# Editing a minibinder against a bacterial PD(D/E)XK endonuclease domain

The target was a bacterial PD(D/E)XK endonuclease domain-containing protein.

Target sequence: MVTNPSRPRSQITGNAGLYYAAWQLSRRGWHVMPTVRNARGSDLIVVNEDETMFLGIQSKALSKRSAIGLGLSLNSLRSDWWIVTVSANADAPVCYVLSLDEVREIACRDKGGQQQYWLEPRDYEQAQFRDAWHRIGSSALDGT

Starting binder sequence: RLSKAEGFAEYLLRIAEEVGDEEYEEVAKEMLRRAKRGDPPSMEEGQELVQKIWERAEEKAAQ

The two are predicted to dock like this:
Amino acid sequence: MVTNPSRPRSQITGNAGLYYAAWQLSRRGWHVMPTVRNARGSDLIVVNEDETMFLGIQSKALSKRSAIGLGLSLNSLRSDWWIVTVSANADAPVCYVLSLDEVREIACRDKGGQQQYWLEPRDYEQAQFRDAWHRIGSSALDGT
Amino acid sequence: RLSKAEGFAEYLLRIAEEVGDEEYEEVAKEMLRRAKRGDPPSMEEGQELVQKIWERAEEKAAQ
Repeated sequence: MVTNPSRPRSQITGNAGLYYAAWQLSRRGWHVMPTVRNARGSDLIVVNEDETMFLGIQSKALSKRSAIGLGLSLNSLRSDWWIVTVSANADAPVCYVLSLDEVREIACRDKGGQQQYWLEPRDYEQAQFRDAWHRIGSSALDGT
Repeated sequence: RLSKAEGFAEYLLRIAEEVGDEEYEEVAKEMLRRAKRGDPPSMEEGQELVQKIWERAEEKAAQ
């Protein structure tokens, strides 16, 4: 049990989603290297079987369906692939797999306030992204 | 086909370029040169550079 009231549920949810994504990637043949930093960088670095392709993975875990804050600049987003895990604490979480370009493309901006960018459920819950683990690595081969 | 060390150095260069940090771009380029000449950096050296690049990205985002 974590006694710090500002962190415990979000950290548990974040870890649940992160470990679930790592498990899904590992079972599909990726070598998975978790990072130890909580900066804007990738949460995982994954390496293909031949160890010639490295990709950064961003993990965003949600206990329930909700929007994801992206901050003030889409250019500051990092990682090659984003994994959005919904119902991360449940027996059967759902993951949405998006490239960084797709995250930037579907992001929407607030009309007021801080004018942050957001990833809305109606935009990330597309069939093409749902559990689309097979897509990871495709943009690295494209090179654009 | 790139070797493992060349692949990692290419990744390091790519993320340094994404951050726009000339210091770490040059470090990554040297790591790539080392890998190509048979003197590759260790995985630990590479992981340390990853962390430094992301720390620099966080510093730039806070400005």

All structures and binding changes described here were computed, not measured.

## The charged contacts near target D80 and R40

The first mutant carried E18K in binder helix 1, where the glutamate sat close to the like charge of target D80. The prediction left the baseline, the starting design, as the better binder. The mutant could not be placed reliably on the target, so no contacts explained why an apparently complementary charge hurt.

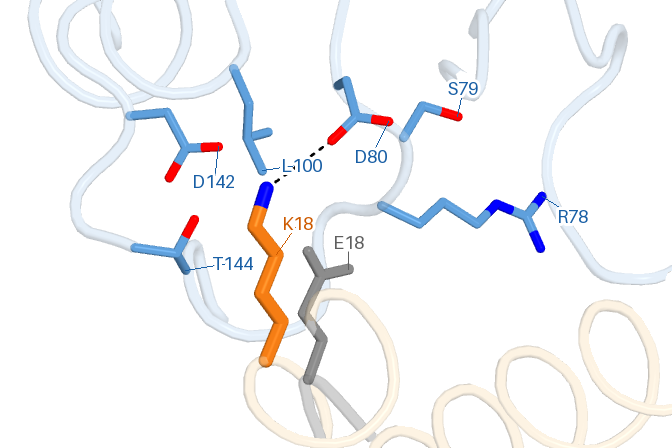
E18K near target R78, S79 and D80, with the old side chain in gray, the new one in orange and target residues in blue. In every panel, a dashed line is a polar contact in that particular model; the discussion ignores those that don't recur across predictions.

E18L replaced the same glutamate beside target D80 with an uncharged, hydrophobic side chain. The modelled grip loosened, again without a dependable pose. Since neither reversing nor removing the charge helped, the glutamate probably contributed something that outweighed any repulsion.

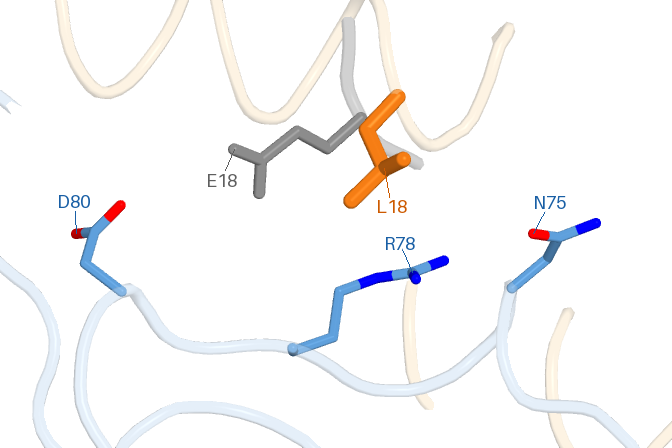
E18L laid onto the earlier design's pose, near target N75, R78 and D80.

In binder helix 3, E58F put an aromatic ring in place of a glutamate that formed a salt bridge with target R40. The edit pushed predicted binding downward. No convincing arrangement emerged, though a phenylalanine would plausibly suit this charged loop less well than an acid.

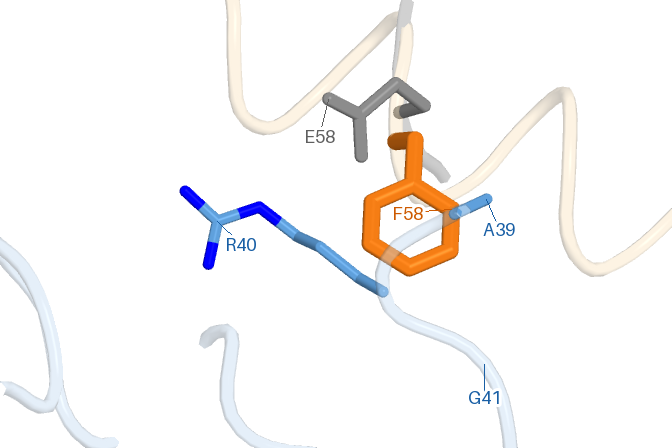
E58F superimposed on the earlier pose, beside target A39, R40 and G41.

## The target's strands and the G41–S42 loop

M43Y changed a helix 3 methionine that only grazed target M33. The mutant roughly matched the baseline in computed binding and was not kept. The tyrosine did rest against target M33, but the fuller contact apparently brought no net benefit.

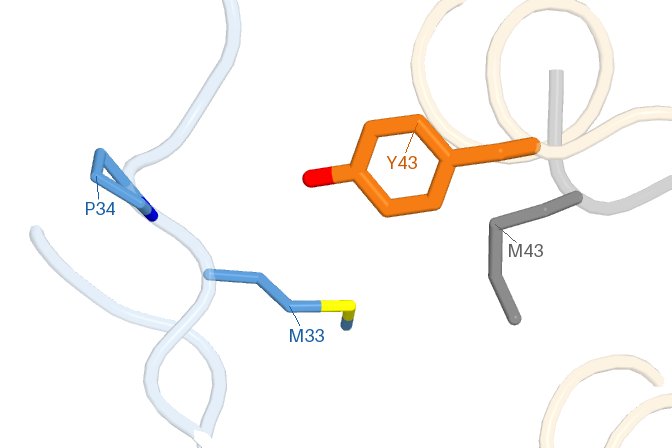
M43Y beside target M33 and P34.

Further along helix 3, W54Q replaced a tryptophan lying against target G41 and R78. The predicted grip tightened, and this mutant became the baseline. The glutamine kept the contact with target G41, gave up R78 and formed a hydrogen bond to the backbone of S42. The loop's accessible backbone seemed to favor a slender polar partner over a bulky ring.

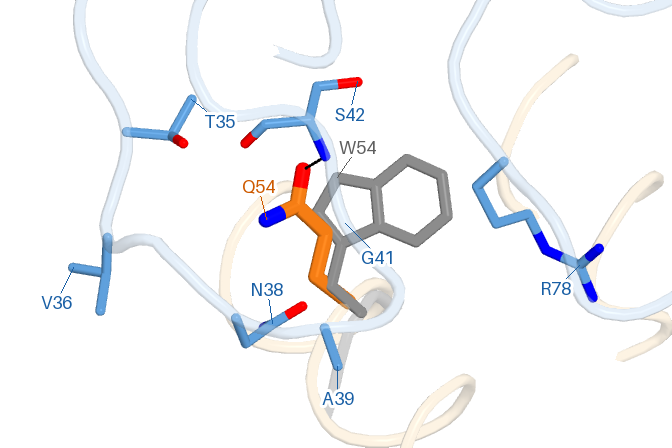
W54Q among target T35, V36, G41, S42 and R78.

G7N, Y11F and I15L came together in helix 1. Binder G7 had only brushed target F54, Y11 had sat against target I45, F54 and L55, and I15 had made no lasting contact. Together the edits pushed computed binding upward, and all three were carried forward.

Binder N7 now hydrogen-bonded to the backbone of target E51 and lay against T52 and F54. Binder F11 retained the tyrosine's hydrophobic partners, L15 stayed out of the interface, and Q47 gained contact with target M33. The new hydrogen bond and a less polar ring could both have helped, but no single edit could be credited.

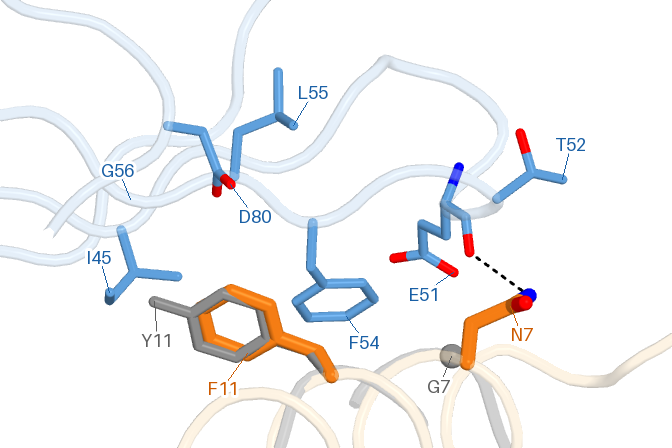
Y11F and G7N with target I45, E51, T52, F54 and L55.

## The loops around target R78 and V36

V19I slightly enlarged a helix 1 valine that just reached target R78. In the prediction, mutant and baseline were about equal as binders, and the valine stayed. Isoleucine made the same glancing contact, probably because one extra carbon added too little reach.

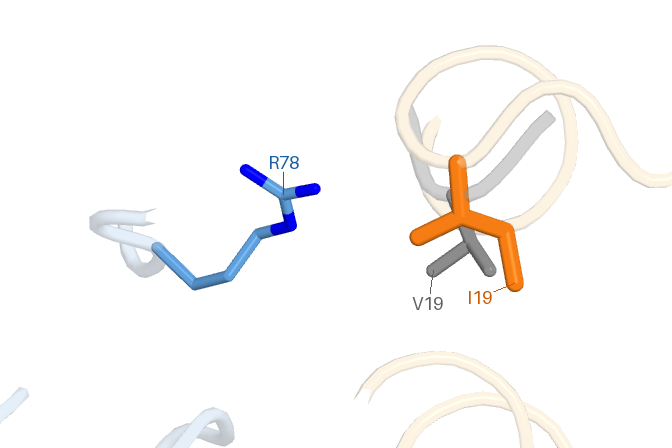
V19I next to target R78.

The next mutant combined E18L, V19F and K52E. In the baseline, binder E18 made a backbone hydrogen bond to target R78 and lay near D80, binder V19 skimmed that same arginine, and K52 in helix 3 had no stable target partner. The modelled grip loosened sharply, and no trustworthy pose was found. E18L had already hurt alone, which made it a suspect, but the effects of the other two edits could not be separated.

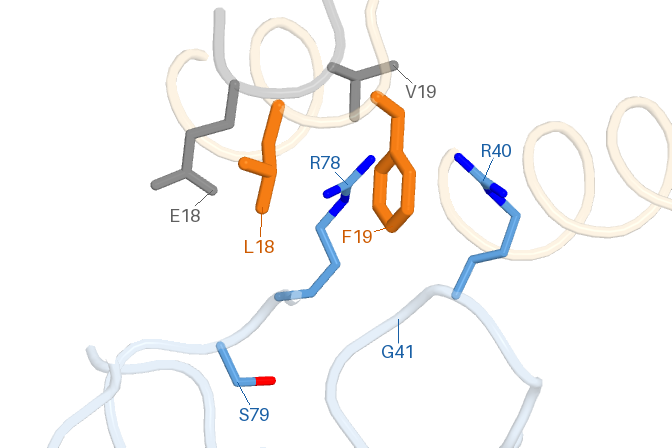
E18L and V19F near target R40, G41, R78 and S79.

Q51F altered a helix 3 glutamine that lay against target T35 and V36 and hydrogen-bonded to the V36 backbone. Basically, it lowered predicted binding. The phenylalanine touched target T35 and R37 but could not make the hydrogen bond. Binder Q47 also lost its contact with target M33, as did binder Q54 with target G41, suggesting that the ring disturbed how the helix sat.

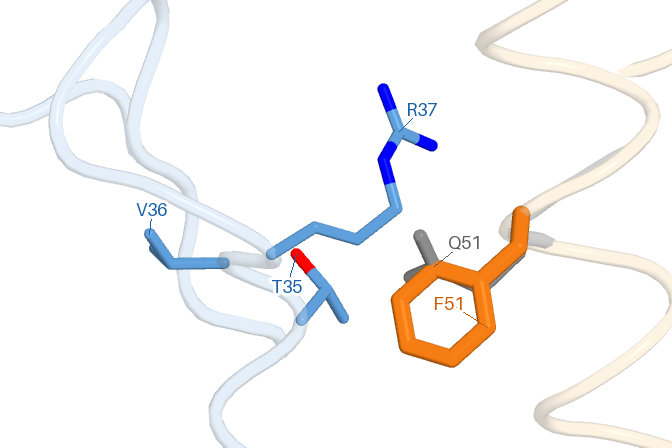
Q51F beside target T35, V36 and R37.

Q54L put a leucine where the binder's glutamine met target G41 and the backbone of S42. The baseline was predicted to be the better binder by a wide margin. Leucine lost those interactions and touched target T35 instead, supporting the idea that this loop needed a hydrogen-bonding partner and that merely being smaller than tryptophan was not enough.

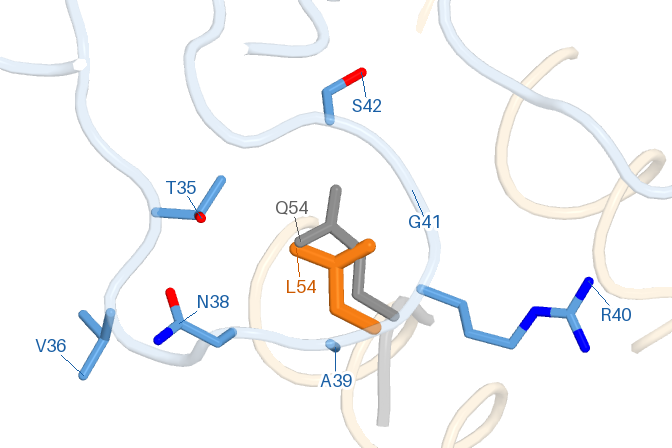
Q54L along the target loop containing T35, G41 and S42.

## Around target F54 and I45

F11L removed the binder's aromatic ring from the patch formed by target I45, F54 and L55. The computed grip became much looser, with no well-defined pose. Leucine is hydrophobic too, so the patch probably required the ring's reach and flat surface as well.

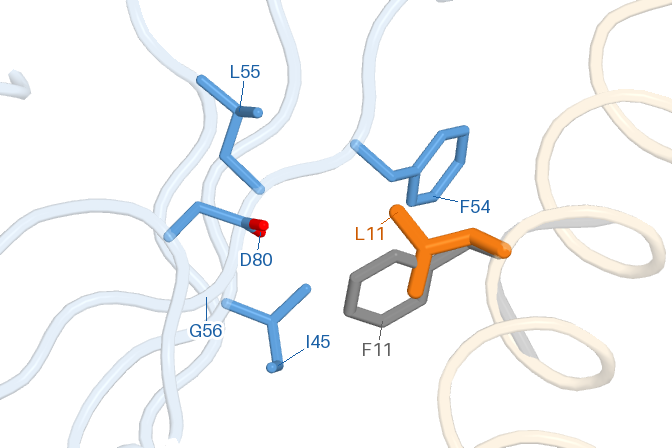
F11L laid onto the earlier pose, facing target I45, F54 and L55.

N7R lengthened the helix 1 residue that hydrogen-bonded to the backbone of target E51 and touched T52 and F54. It drove predicted binding far downward. The arginine still touched target T52 and F54, but its hydrogen bond moved to the T52 backbone, and binder R14 lost its bond to the backbone of target F54. The longer side chain may have upset the alignment of helix 1 along the strand.

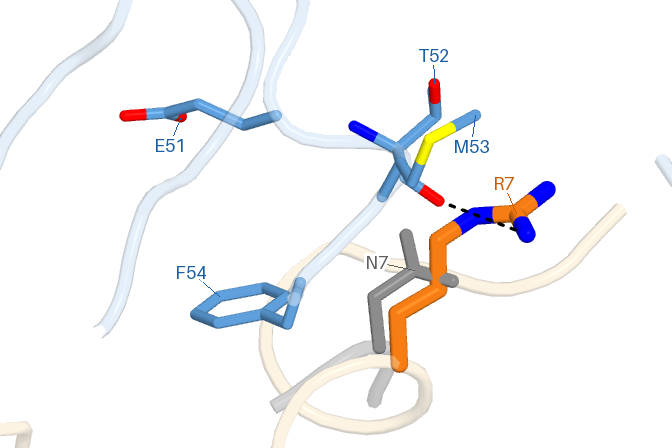
N7R with target E51, T52, M53 and F54.

K4F, F8M and Q54Y were tried together. Binder K4 had formed a salt bridge with target E51, binder F8 had leaned on target F54, and binder Q54 had engaged target G41 and S42. The mutant fell far short of the baseline in modelled binding.

Binder F4 touched target E51 and F54 without the salt bridge, and binder M8 still met target F54. The tyrosine spread across target T35, N38, G41 and S42, hydrogen-bonding to the serine, while binder V50 lost touch with target I45. The added loop contacts apparently did not repay the losses, though the blame could not be assigned to one edit.

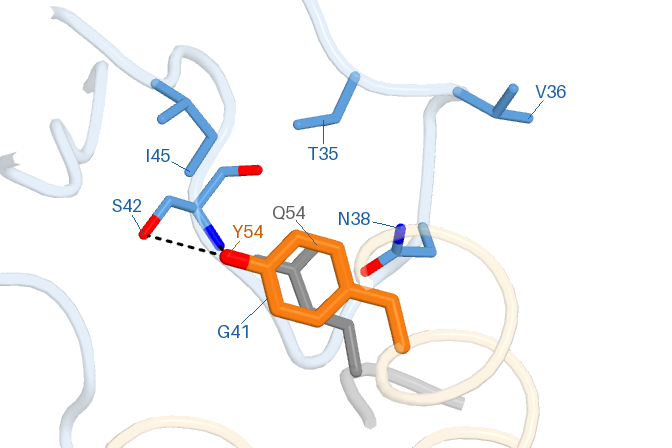
Q54Y among target T35, N38, G41, S42 and I45.

Another combination, F8M, V50N and Q54S, changed the binder residues facing target F54, I45 and the G41–S42 loop, respectively. The predicted grip weakened greatly, and the binder had no reliable placement. Losing a ring, setting an amide against isoleucine and shortening a hydrogen-bonding side chain could each have contributed.

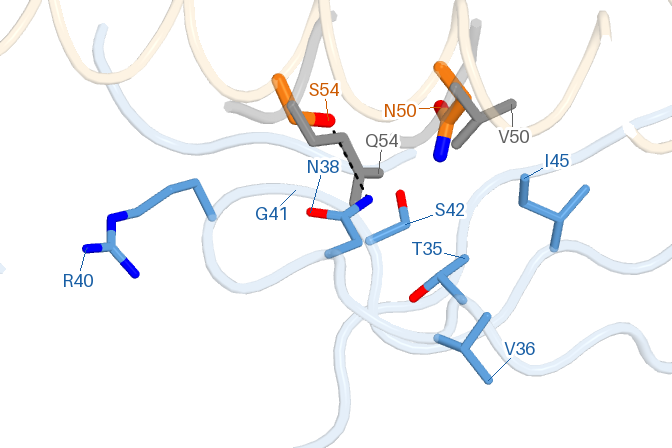
Q54S and V50N near target G41, S42 and I45.

F11N introduced a small polar residue where the binder's ring covered target I45, F54 and L55. Computed binding dropped steeply, and no credible pose remained. Taken with the leucine result, this suggested that the patch depended on an aromatic side chain.

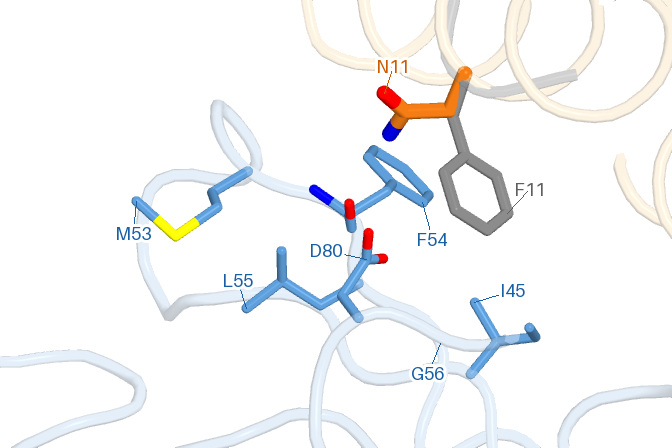
F11N superimposed on the earlier pose, with target I45, F54, L55 and G56.

## The R78–D80 edge and the start of binder helix 3

V19W placed a large ring system where the binder's valine had only grazed target R78. This mutant was predicted to outperform the baseline, and it became the new one. The tryptophan lay against target R40 and R78. An indole pairs well with arginine's flat charged group and aliphatic stem, and it probably spanned a gap that isoleucine could not. Phenylalanine had been tried here only alongside other edits, so its own value remained unknown.

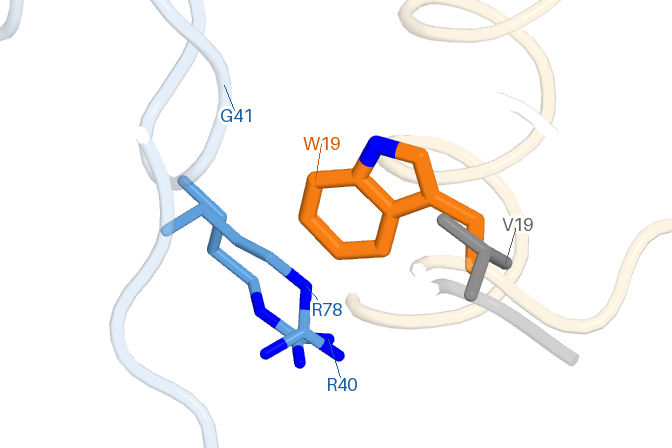
V19W with target R40, G41 and R78.

G46L added a side chain at a helix 3 glycine that had no persistent target contact. The modelled grip loosened. Leucine found no target partner either, and binder M43 lost the contact it had by then made with target M33. The extra bulk may have displaced this neighbor one helical turn away.

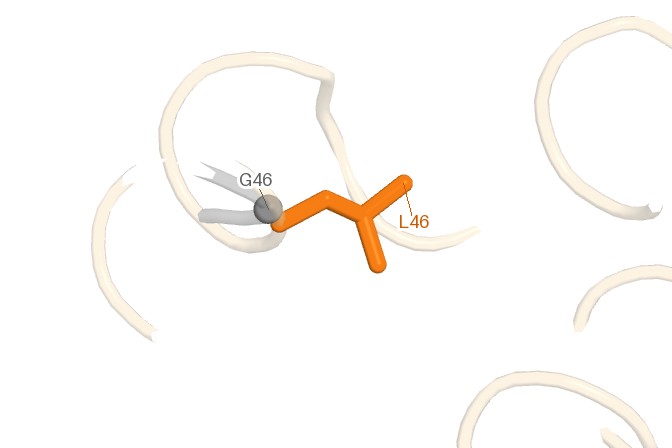
G46L in the binder, with no target residue near enough to be drawn.

E18N substituted a shorter, neutral residue for the binder glutamate that sat near target D80 and made a backbone hydrogen bond to R78. It pushed predicted binding sharply downward. The hydrogen bond survived, and binder F11 even gained contact with target G56, so the contacts did not explain the loss.

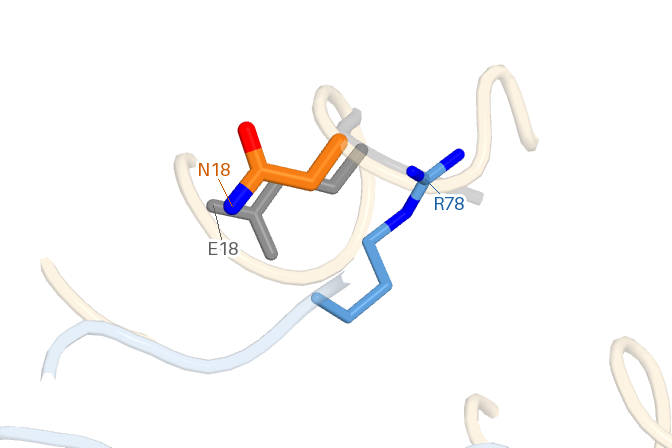
E18N beside target R78.

R14D reversed the charge of a helix 1 arginine that formed a salt bridge with target D80 and a hydrogen bond to the backbone of F54. The baseline remained by far the better predicted binder. The mutant had no dependable pose, plausibly because aspartate could replace neither interaction and brought another negative charge toward target D80.

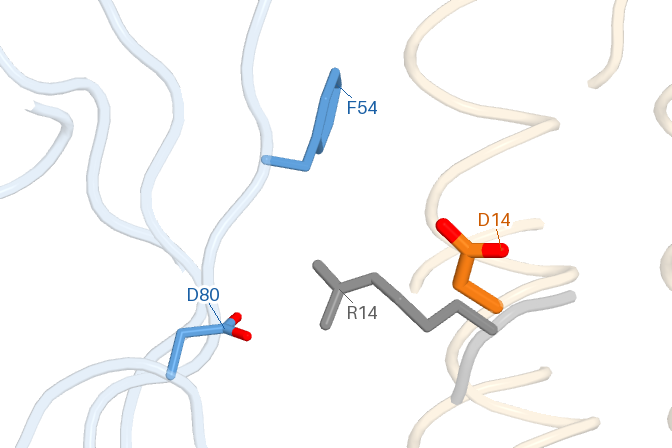
R14D laid onto the earlier pose, near target F54 and D80.

## The whole interface

The best design carried G7N, Y11F, I15L, V19W and W54Q. It was predicted to bind far better than the starting design, and its interface was modelled with confidence.

Final binder sequence: RLSKAENFAEFLLRLAEEWGDEEYEEVAKEMLRRAKRGDPPSMEEGQELVQKIQERAEEKAAQ

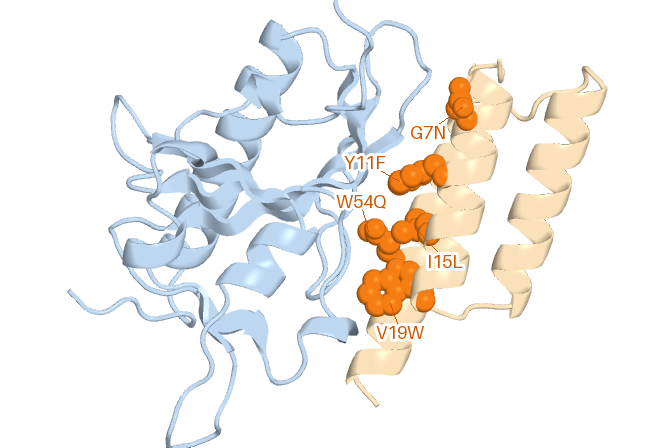
The final complex, with the target in pale blue, the binder in pale orange and side chains that differ from the start as orange spheres.

On binder helix 1, the predictions favored an aromatic ring at position 11 over target I45, F54 and L55, and an arginine at 14 to engage target D80 and the F54 backbone. They preferred asparagine to arginine at 7, beside the backbone of target E51, and tryptophan to smaller aliphatic residues at 19, against target R40 and R78. Glutamate at 18 beat every replacement tried, for reasons the contacts left unclear.

On binder helix 3, they favored glutamines at 51 and 54, which hydrogen-bonded to the target's loop backbone at V36 and S42. Glutamate was preferred to phenylalanine at 58, although in the final model it lay against target A39 rather than pairing with R40. Binder K4, F8 and V50 also contacted the target, at E51, F54 and I45 respectively, but were never edited alone.

The predictions argued against shrinking the ring at binder position 11, reversing the charge at 14, adding bulk at 46 or trading the loop-facing glutamines for hydrophobic residues. Overall, they favored aromatic surface against the target's hydrophobic strands and at its R40–R78 pair, with amides of suitable length where its loops offered backbone to bond with.